The binder covered a largely hydrophobic surface of Stage II sporulation protein P from Paenibacillus, where a helix near the target's C-terminus lay beside a strand near its N-terminus. Every structure and binding outcome here was computed, not measured.

Target sequence: MHDNIEYLIDIHRDSQGRDKTTVQHNNLNYAQVYFVVGTNNPNWEKNMKFDERIQKGLNDKVPDLSKGIYTKDSASGDGDYNQALSTNSALIEIGGVENNLEESYRTITVLAEVIQEIWLEDNDLINT

Starting nanobody (VHH): EVQLVESGGGLVQAGGSLRLSCVASGIIISTNIMAWYRQPPGNERDWVATIVVPLTMYADSVKGRFTVSRDNAKNTLYLQMNSLEPEDTATYYCWDQNNDIWGQGTLVTVSS

This is the structural model for those sequences.
């Protein structure tokens, strides 16, 4: 029996314009993502490592799909972003106000594949 | 021969609740990436929720109101919809991402 691994993904949308939130791959547009790590919780470094796993998976499938992982404190908002609940917790900003629905759900589809692969690895089920 | 069949749609008053079902046959969905999409009348199909074992992800417009789940014994995906608003009016589709199979949809109409 594997350890109980809890995964928490919170998805938000960036306010930036399309030119800063879109990447093209194989003639398809994708809404780009970036990760936010709140540093006001004791597990933030482990949350960052989880974000790094997701980012690697995203970029392996669609180059530059992730724009990066950014830290924020709670000075102007919710610094923990529900990330104190689990070390496998990520807050992901997907696209901006100008990205259309198709570009956004195309990215969500890739994200779901990456998360499934991480879950399979953590449960020793990959290639089975 | 593979099918996803949605049911549970209907007419409901704003503030009400519905539970949609998506019964799978010809495949086992217990570890598949499963999703709900909706298509409002005259509009593009829009993402609602995704379940990746054991994680769920939701569109901003439905967070806190909708819950996606599955019953592996019944090979069935559910969408519990609470606090319904007229903007939730749409045909709701079940999608098996791993097999790229869509259901035929079930209509939800939310009256004000």
């Amino acid at each position: 029996m594997h350890d109980n691994i809890e995964y928490l993904i919170d998805i938000h949308r960036d306010s930036q314009g399309r030119d800063k939130t879109t990447v093209q791959h194989n003639n398809l547009n994708y809404a780009q993502v970036y990760f936010v790590v709140g540093t006001n919780n004791p597990n933030w470094e482990k949350n960052m490592k989880f974000d790094e796993r997701i980012q690697k998976g995203l970029n392996d499938k669609v180059p530059d799909l992730s724009k990066g992982i950014y830290t924020k404190d709670s000075a102007s908002g919710d610094g923990d972003y529900n990330q104190a609940l689990s070390t496998n917790s990520a807050l992901i900003e997907i696209g901006g106000v100008e990205n259309n629905l198709e570009e956004s759900y195309r990215t969500i589809t890739v994200l779901a594949e990456v998360i499934q692969e991480i879950w399979l690895e953590d449960n020793d089920l990959i290639n089975t | 021969e593979v099918q996803l069949v949605e049911s549970g749609g209907g007419l409901v008053q704003a503030g009400g609740s519905l539970r949609l079902s998506c019964v799978a046959s010809g495949i086992i969905i217990s570890t598949n990436i499963m999703a709900w999409y909706r298509q409002p009348p005259g509009n593009e199909r829009d993402w609602v929720a995704t379940i990746v074992v054991p994680l769920t992800m939701y569109a901003d417009s439905v967070k806190g109101r909708f819950t996606v789940s599955r019953d592996n014994a019944k090979n069935t995906l559910y969408l519990q919809m609470n606090s319904l608003e007229p903007e939730d009016t749409a045909t709701y589709y079940c999608w098996d991402q791993n097999n790229d199979i869509w259901g035929q949809g079930t209509l939800v109409t939310v009256s004000s």

Residues are numbered sequentially along each chain, not by an antibody scheme. At the start, the binder's CDR1 and CDR3 loops met the helix, while CDR2 spanned helix and strand. Each step mutated the working design, meaning the best one so far.

Step 1 put aspartate in place of Thr31 in CDR1 and serine in place of Thr50 in CDR2, and was predicted to be neutral. Position 31 hydrogen-bonded to target Gln116 through its backbone, which aspartate preserved. Thr50 had only grazed target Ile108 and Ala112, so serine probably had little to lose. The starting design stayed.

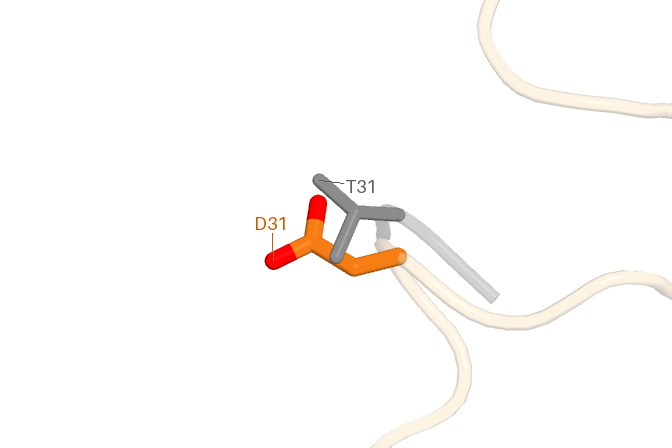
Aspartate in place of Thr31, with the old side chain gray and the new orange; target residues, blue in other close-ups, are too distant to appear. These views use one predicted model apiece and draw its polar contacts as dashes; the text follows the consensus of the predictions, so the two can differ.

With glycine in place of Val53 in CDR2 and aspartate in place of Asn98 in CDR3, step 2 outperformed the starting design in silico. Glycine gave up most of valine's contact with target Trp119, but binder Thr31 now settled against target Trp119 and Leu120, while binder Val52 left target Ala112. Position 98 kept its hydrogen bond to target Gln116. Removing valine may have made room for CDR1, although neither mutation was tested alone. Both were carried forward.

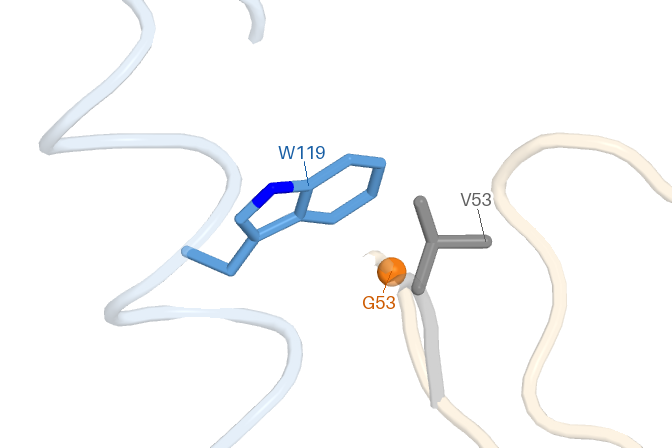
Glycine in place of Val53, beside target Trp119.

Step 3 tried aspartate in place of Pro54 and valine in place of Met57, both in CDR2, and predicted binding was weaker. Proline had rested on target Trp119, which aspartate only brushed. Methionine had reached target Ile9, Leu111 and Ala112, whereas the shorter valine held only Ile9, suggesting a loss of hydrophobic burial.

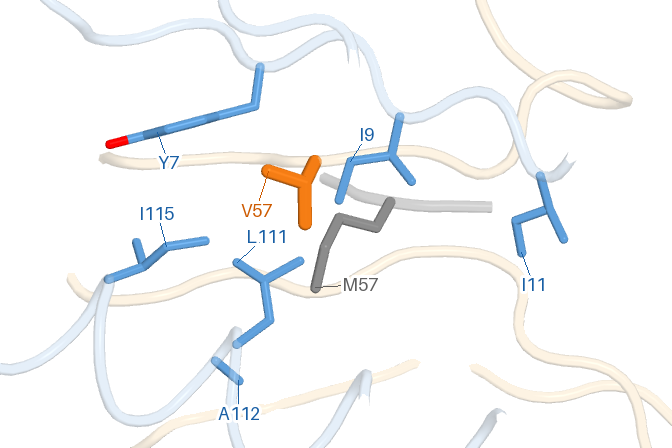
Valine in place of Met57, among target Ile9, Leu111 and Ala112.

Serine in place of Thr31 and tyrosine in place of CDR2's Thr56 were predicted to be deleterious together in step 4. Serine, lacking threonine's methyl group, kept the backbone bond to target Gln116 but lost Trp119 and Leu120. Tyrosine found no lasting partner where Thr56 had lightly touched target Ile9.

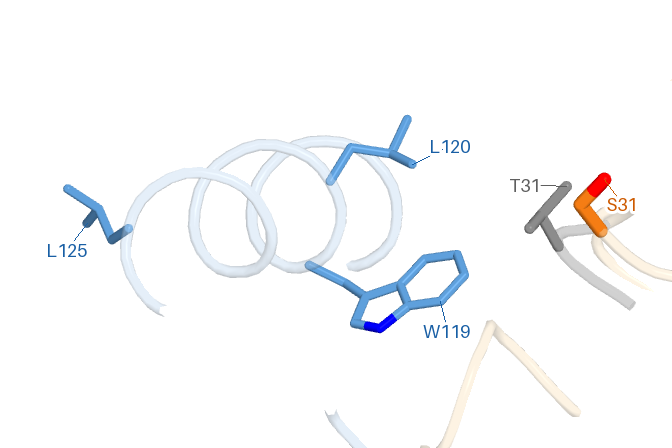
Serine in place of Thr31, near target Trp119, Leu120 and Leu125.

Step 5, with aspartate in place of Thr31 and phenylalanine in place of Pro54, underperformed in silico. Aspartate lost the packing against target Trp119 and Leu120, and phenylalanine merely skimmed target Ile5 and Trp119. Unlike in step 1, Thr31 now had nonpolar contacts to forfeit.

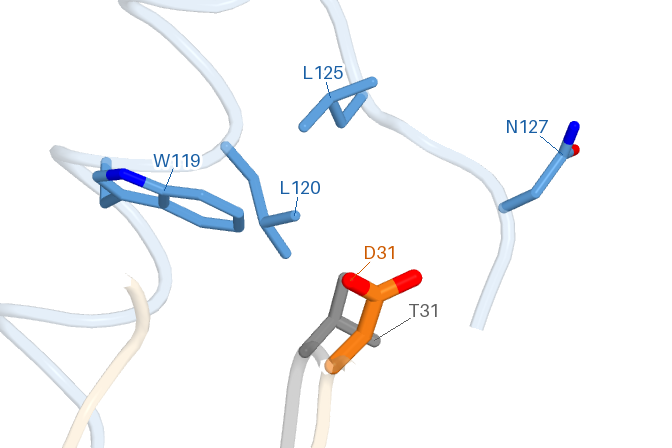
Aspartate in place of Thr31, near target Trp119, Leu120 and Leu125.

In step 6, aspartate in place of Thr31 came with glutamate in place of CDR3's Gln97, and the variant was predicted to bind more weakly. Aspartate retained target Trp119 but not Leu120. Glutamate still lay against target Thr109, but lost glutamine's hydrogen bond to that residue's backbone and brought a probably repulsive charge near target Glu113.

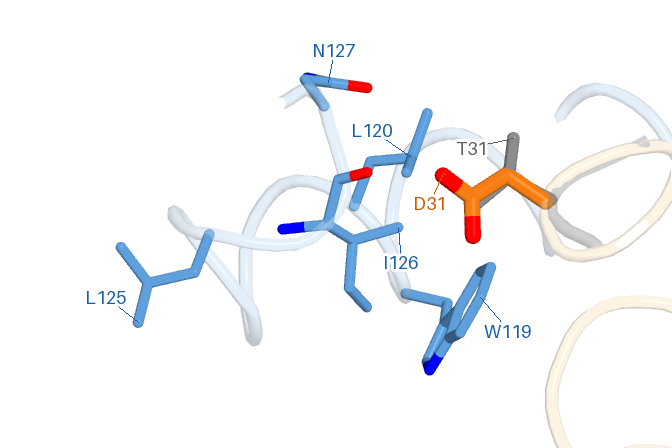
Aspartate in place of Thr31, with target Trp119, Leu120 and Ile126.

Step 7 introduced methionine in place of Thr50 and leucine in place of Pro54, and predicted binding was far weaker. Methionine made fuller contact with target Ile108 and Ala112, but binder Met57 lost its hold on that alanine, and leucine scarcely reached target Trp119. Crowding was possible, though the contacts did not clearly explain so large a drop.

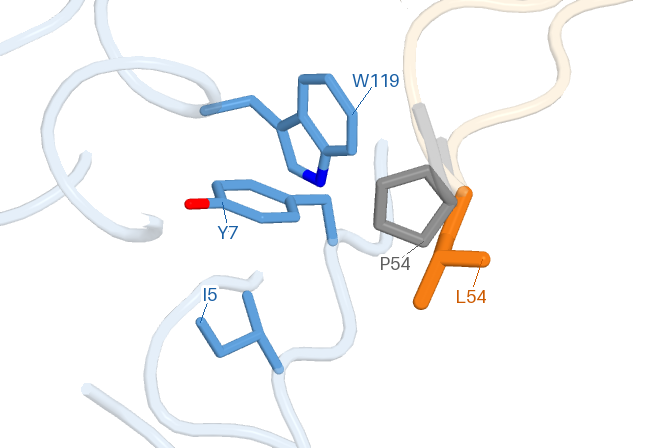
Leucine in place of Pro54, near target Ile5, Tyr7 and Trp119.

Lysine in place of Gly53 and phenylalanine in place of Pro54 underperformed in silico in step 8. Both new side chains lay against target Trp119, and phenylalanine also reached target Tyr7. However, binder Thr31 lost target Trp119 and Leu120, and binder Asp98 lost its bond to target Gln116. The added bulk seemed to displace more useful contacts.

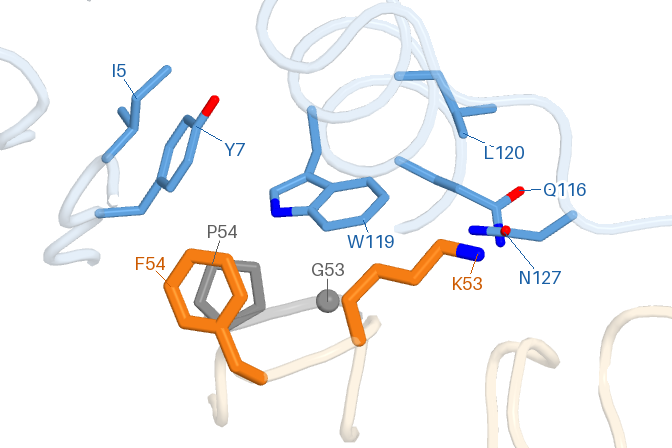
Lysine in place of Gly53 and phenylalanine in place of Pro54, with target Tyr7, Gln116 and Trp119.

Step 9 combined alanine in place of CDR1's Ser30 with aspartate in place of Gly53, and was predicted to be strongly deleterious. Alanine lost serine's faint contact with target Trp119, and aspartate hardly engaged that ring. The binder's Thr31 packing and Asp98 hydrogen bond disappeared again, this time without compensating packing from position 53.

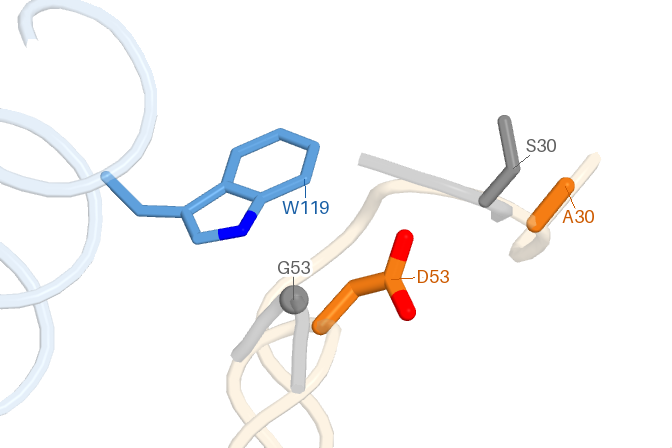
Alanine in place of Ser30 and aspartate in place of Gly53, beside target Trp119.

With asparagine in place of Thr31 and phenylalanine in place of Pro54, step 10 gave weaker predicted binding. The more polar asparagine held target Trp119 but released Leu120, and phenylalanine, despite its size, touched the tryptophan less than proline had.

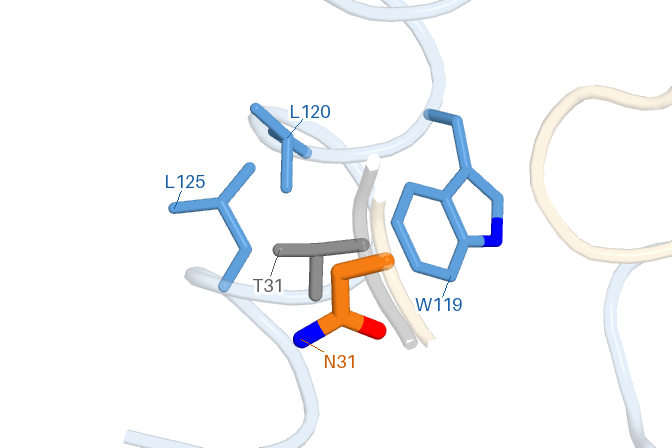
Asparagine in place of Thr31, near target Trp119, Leu120 and Leu125.

Step 11 put glutamine in place of Gly53 and tryptophan in place of Asp98, and underperformed in silico. Glutamine leaned on target Trp119, and binder Thr31 again lost its packing. Tryptophan traded the hydrogen bond to target Gln116 for a glancing contact. A new bond from binder Gln97 to target Glu113 apparently did not compensate.

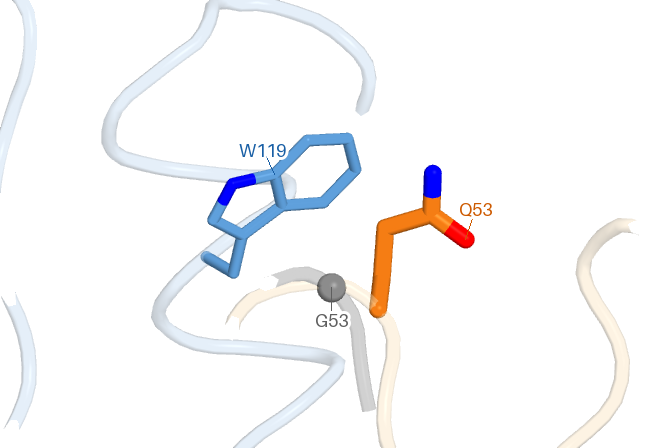
Glutamine in place of Gly53, beside target Trp119.

Step 12 placed two mutations in CDR2, tyrosine in place of Leu55 and tryptophan in place of Tyr58, and the variant was predicted to bind more tightly. Leucine had contacted target Tyr7 and Ile115; the larger tyrosine nestled among target Ile5, Phe50, Ile115 and Trp119. Where Tyr58 had grazed target Ile11, tryptophan lay against target Glu6 and formed backbone-to-backbone hydrogen bonds with target Tyr7 and Ile9. Binder Thr56 now paired likewise with target Ile5 and Tyr7, and binder Trp95 met target Thr109. Together, the mutations appeared to align CDR2 as a partner strand, and both entered the working design.

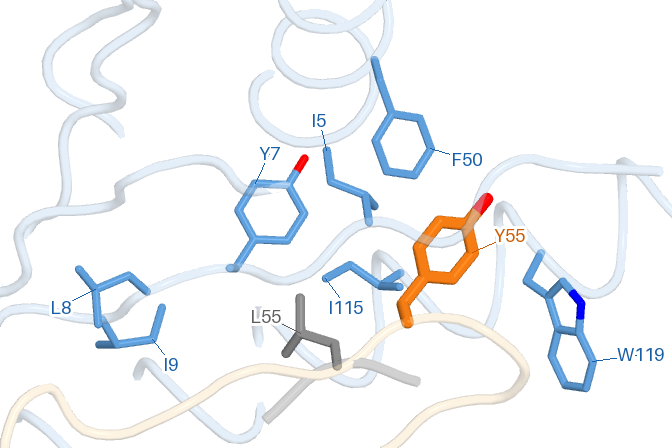
Tyrosine in place of Leu55, among target Ile5, Phe50, Ile115 and Trp119.

Phenylalanine in place of Pro54 and glycine in place of Thr56 weakened predicted binding in step 13. Phenylalanine kept target Trp119 and added His2 and Asn4, but glycine lost the backbone bond to target Ile5, and binder Thr31 slipped off target Leu120. Removing proline and adding glycine may have loosened the paired segment.

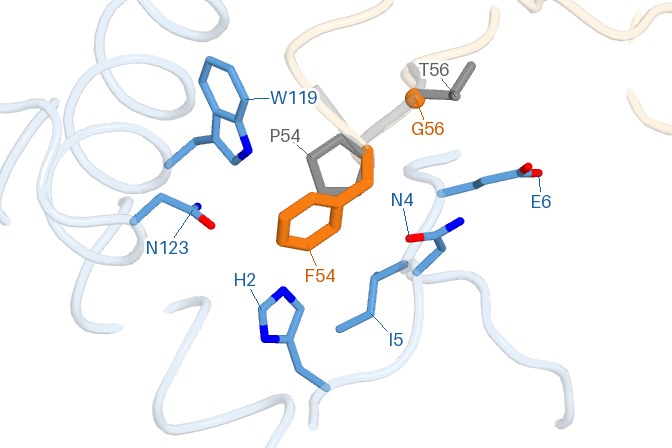
Phenylalanine in place of Pro54 and glycine in place of Thr56, with target His2, Asn4, Ile5 and Trp119.

Step 14, with arginine in place of Thr50 and methionine in place of Pro54, underperformed badly in silico. The binder could not be placed reliably, so no new contacts could be read. A long, charged side chain may have fitted poorly beside target Ile108 and Ala112.

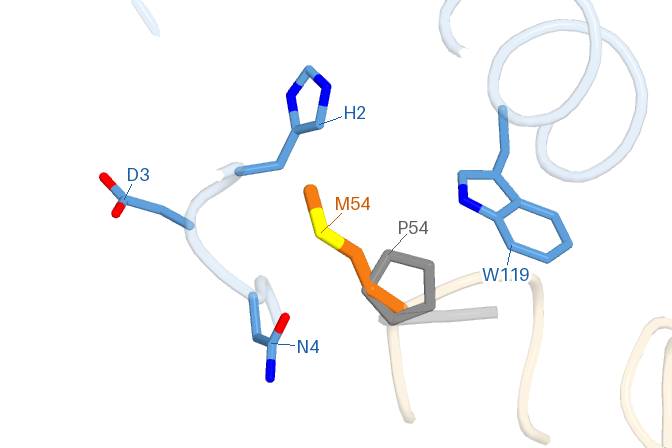
Methionine in place of Pro54, overlaid on the working design's pose near target His2, Asn4 and Trp119.

In step 15, tyrosine in place of Thr31 and isoleucine in place of CDR2's Val52 left predicted binding about the same. Tyrosine kept threonine's contacts and added target Leu125, while isoleucine kept target Ile115 and Gln116 and added Ala112. The extra contacts brought no clear gain, and neither mutation was retained.

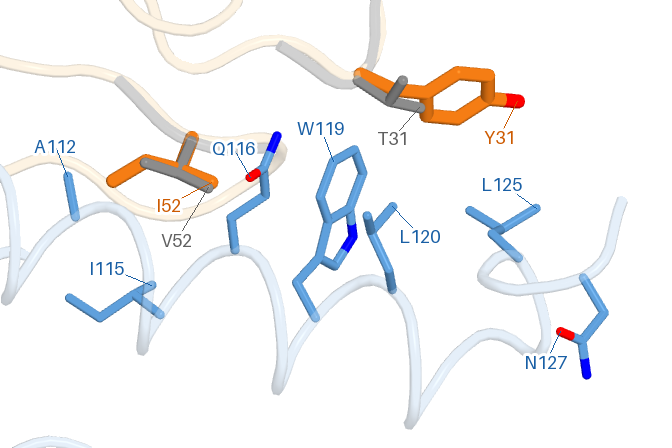
Tyrosine in place of Thr31 and isoleucine in place of Val52, with target Ala112, Gln116, Trp119 and Leu125.

Step 16 used glycine in place of Thr31 and arginine in place of Tyr55, and predicted binding was much weaker. No trustworthy model of the complex emerged. Plausibly, glycine left target Trp119 and Leu120 less covered, while arginine brought charge into tyrosine's hydrophobic pocket.

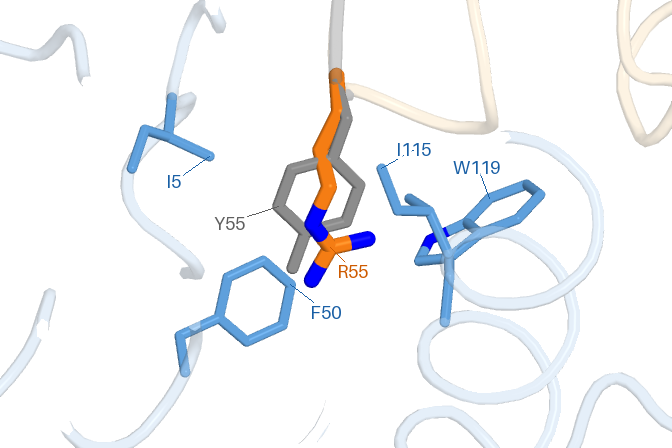
Arginine in place of Tyr55, overlaid on the working design's pose among target Ile5, Phe50, Ile115 and Trp119.

Phenylalanine in place of Pro54 with proline in place of Thr56 was predicted to be strongly deleterious in step 17. The binder's position was again uncertain. Proline has no backbone amide hydrogen and probably disrupted pairing with target Ile5 and Tyr7; the same phenylalanine had cost less alongside glycine in step 13.

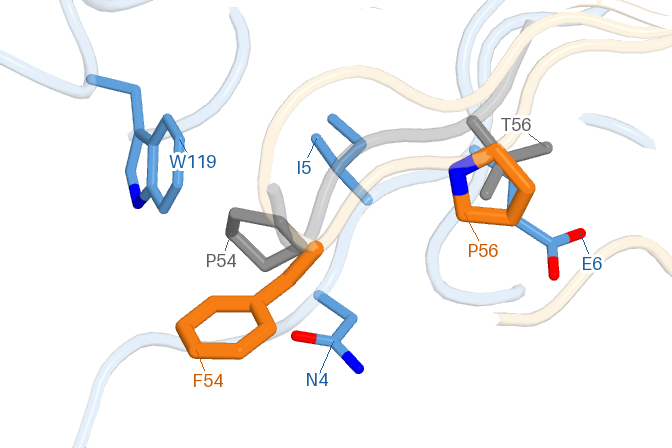
Phenylalanine in place of Pro54 and proline in place of Thr56, overlaid on the working design's pose near target Ile5, Glu6 and Trp119.

With asparagine in place of Tyr55 and isoleucine in place of Thr56, the step 18 variant was predicted to bind far more weakly. Asparagine left the hydrophobic pocket and bonded to the backbone of target Tyr7, while position 56 lost its strand pairing. The binder shifted, its Thr31 leaving target Trp119 and Leu120 and its Trp47 leaving target Ile9. Gains such as a salt bridge from binder Lys63 to target Asp10 seemed insufficient to offset this.

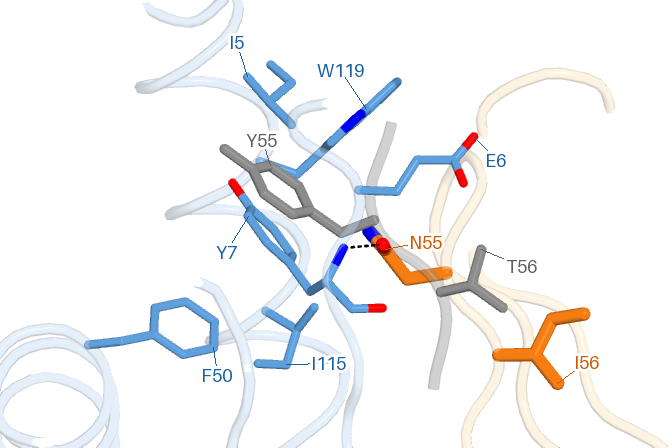
Asparagine in place of Tyr55 and isoleucine in place of Thr56, with target Ile5, Tyr7, Phe50 and Trp119.

The best design overall came from step 12 and carried Gly53, Tyr55, Trp58 and Asp98. Its predicted binding was far stronger than the starting design's, and its interface was modelled with confidence.

Final sequence: EVQLVESGGGLVQAGGSLRLSCVASGIIISTNIMAWYRQPPGNERDWVATIVGPYTMWADSVKGRFTVSRDNAKNTLYLQMNSLEPEDTATYYCWDQDNDIWGQGTLVTVSS

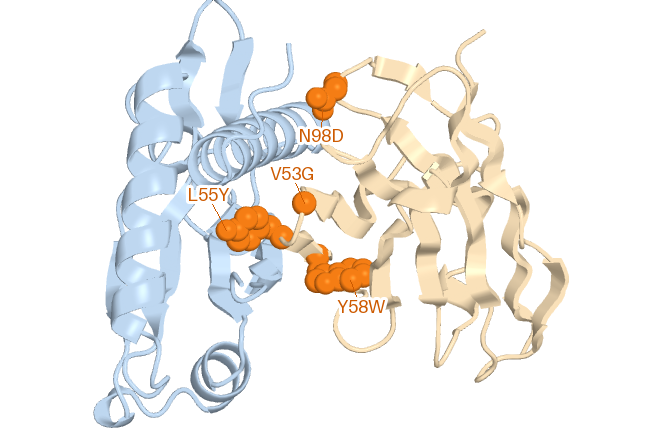
The whole final complex, with the target pale blue, the binder pale orange and the side chains that differ from the start as orange spheres.

Against this target, the predictions favored a binder whose backbone at positions 56, 58 and 60 paired with the target strand from Ile5 to Ile9. Around that pairing they favored aromatic residues at binder positions 55 and 58, a long hydrophobic side chain at 57, proline at 54, glycine at 53 and a small residue at 50. Along the helix, they favored threonine or tyrosine at binder position 31 to cover target Trp119 and Leu120, with hydrogen-bonding residues at 97 and 98 for target Thr109 and Gln116.

They disfavored glycine or proline at binder position 56, arginine or asparagine at 55, added side chains at 53, bulk at 50, replacements that shed packing at 31, and negative charge near target Glu113. Because mutations always came in pairs, these single-position preferences remained inferences.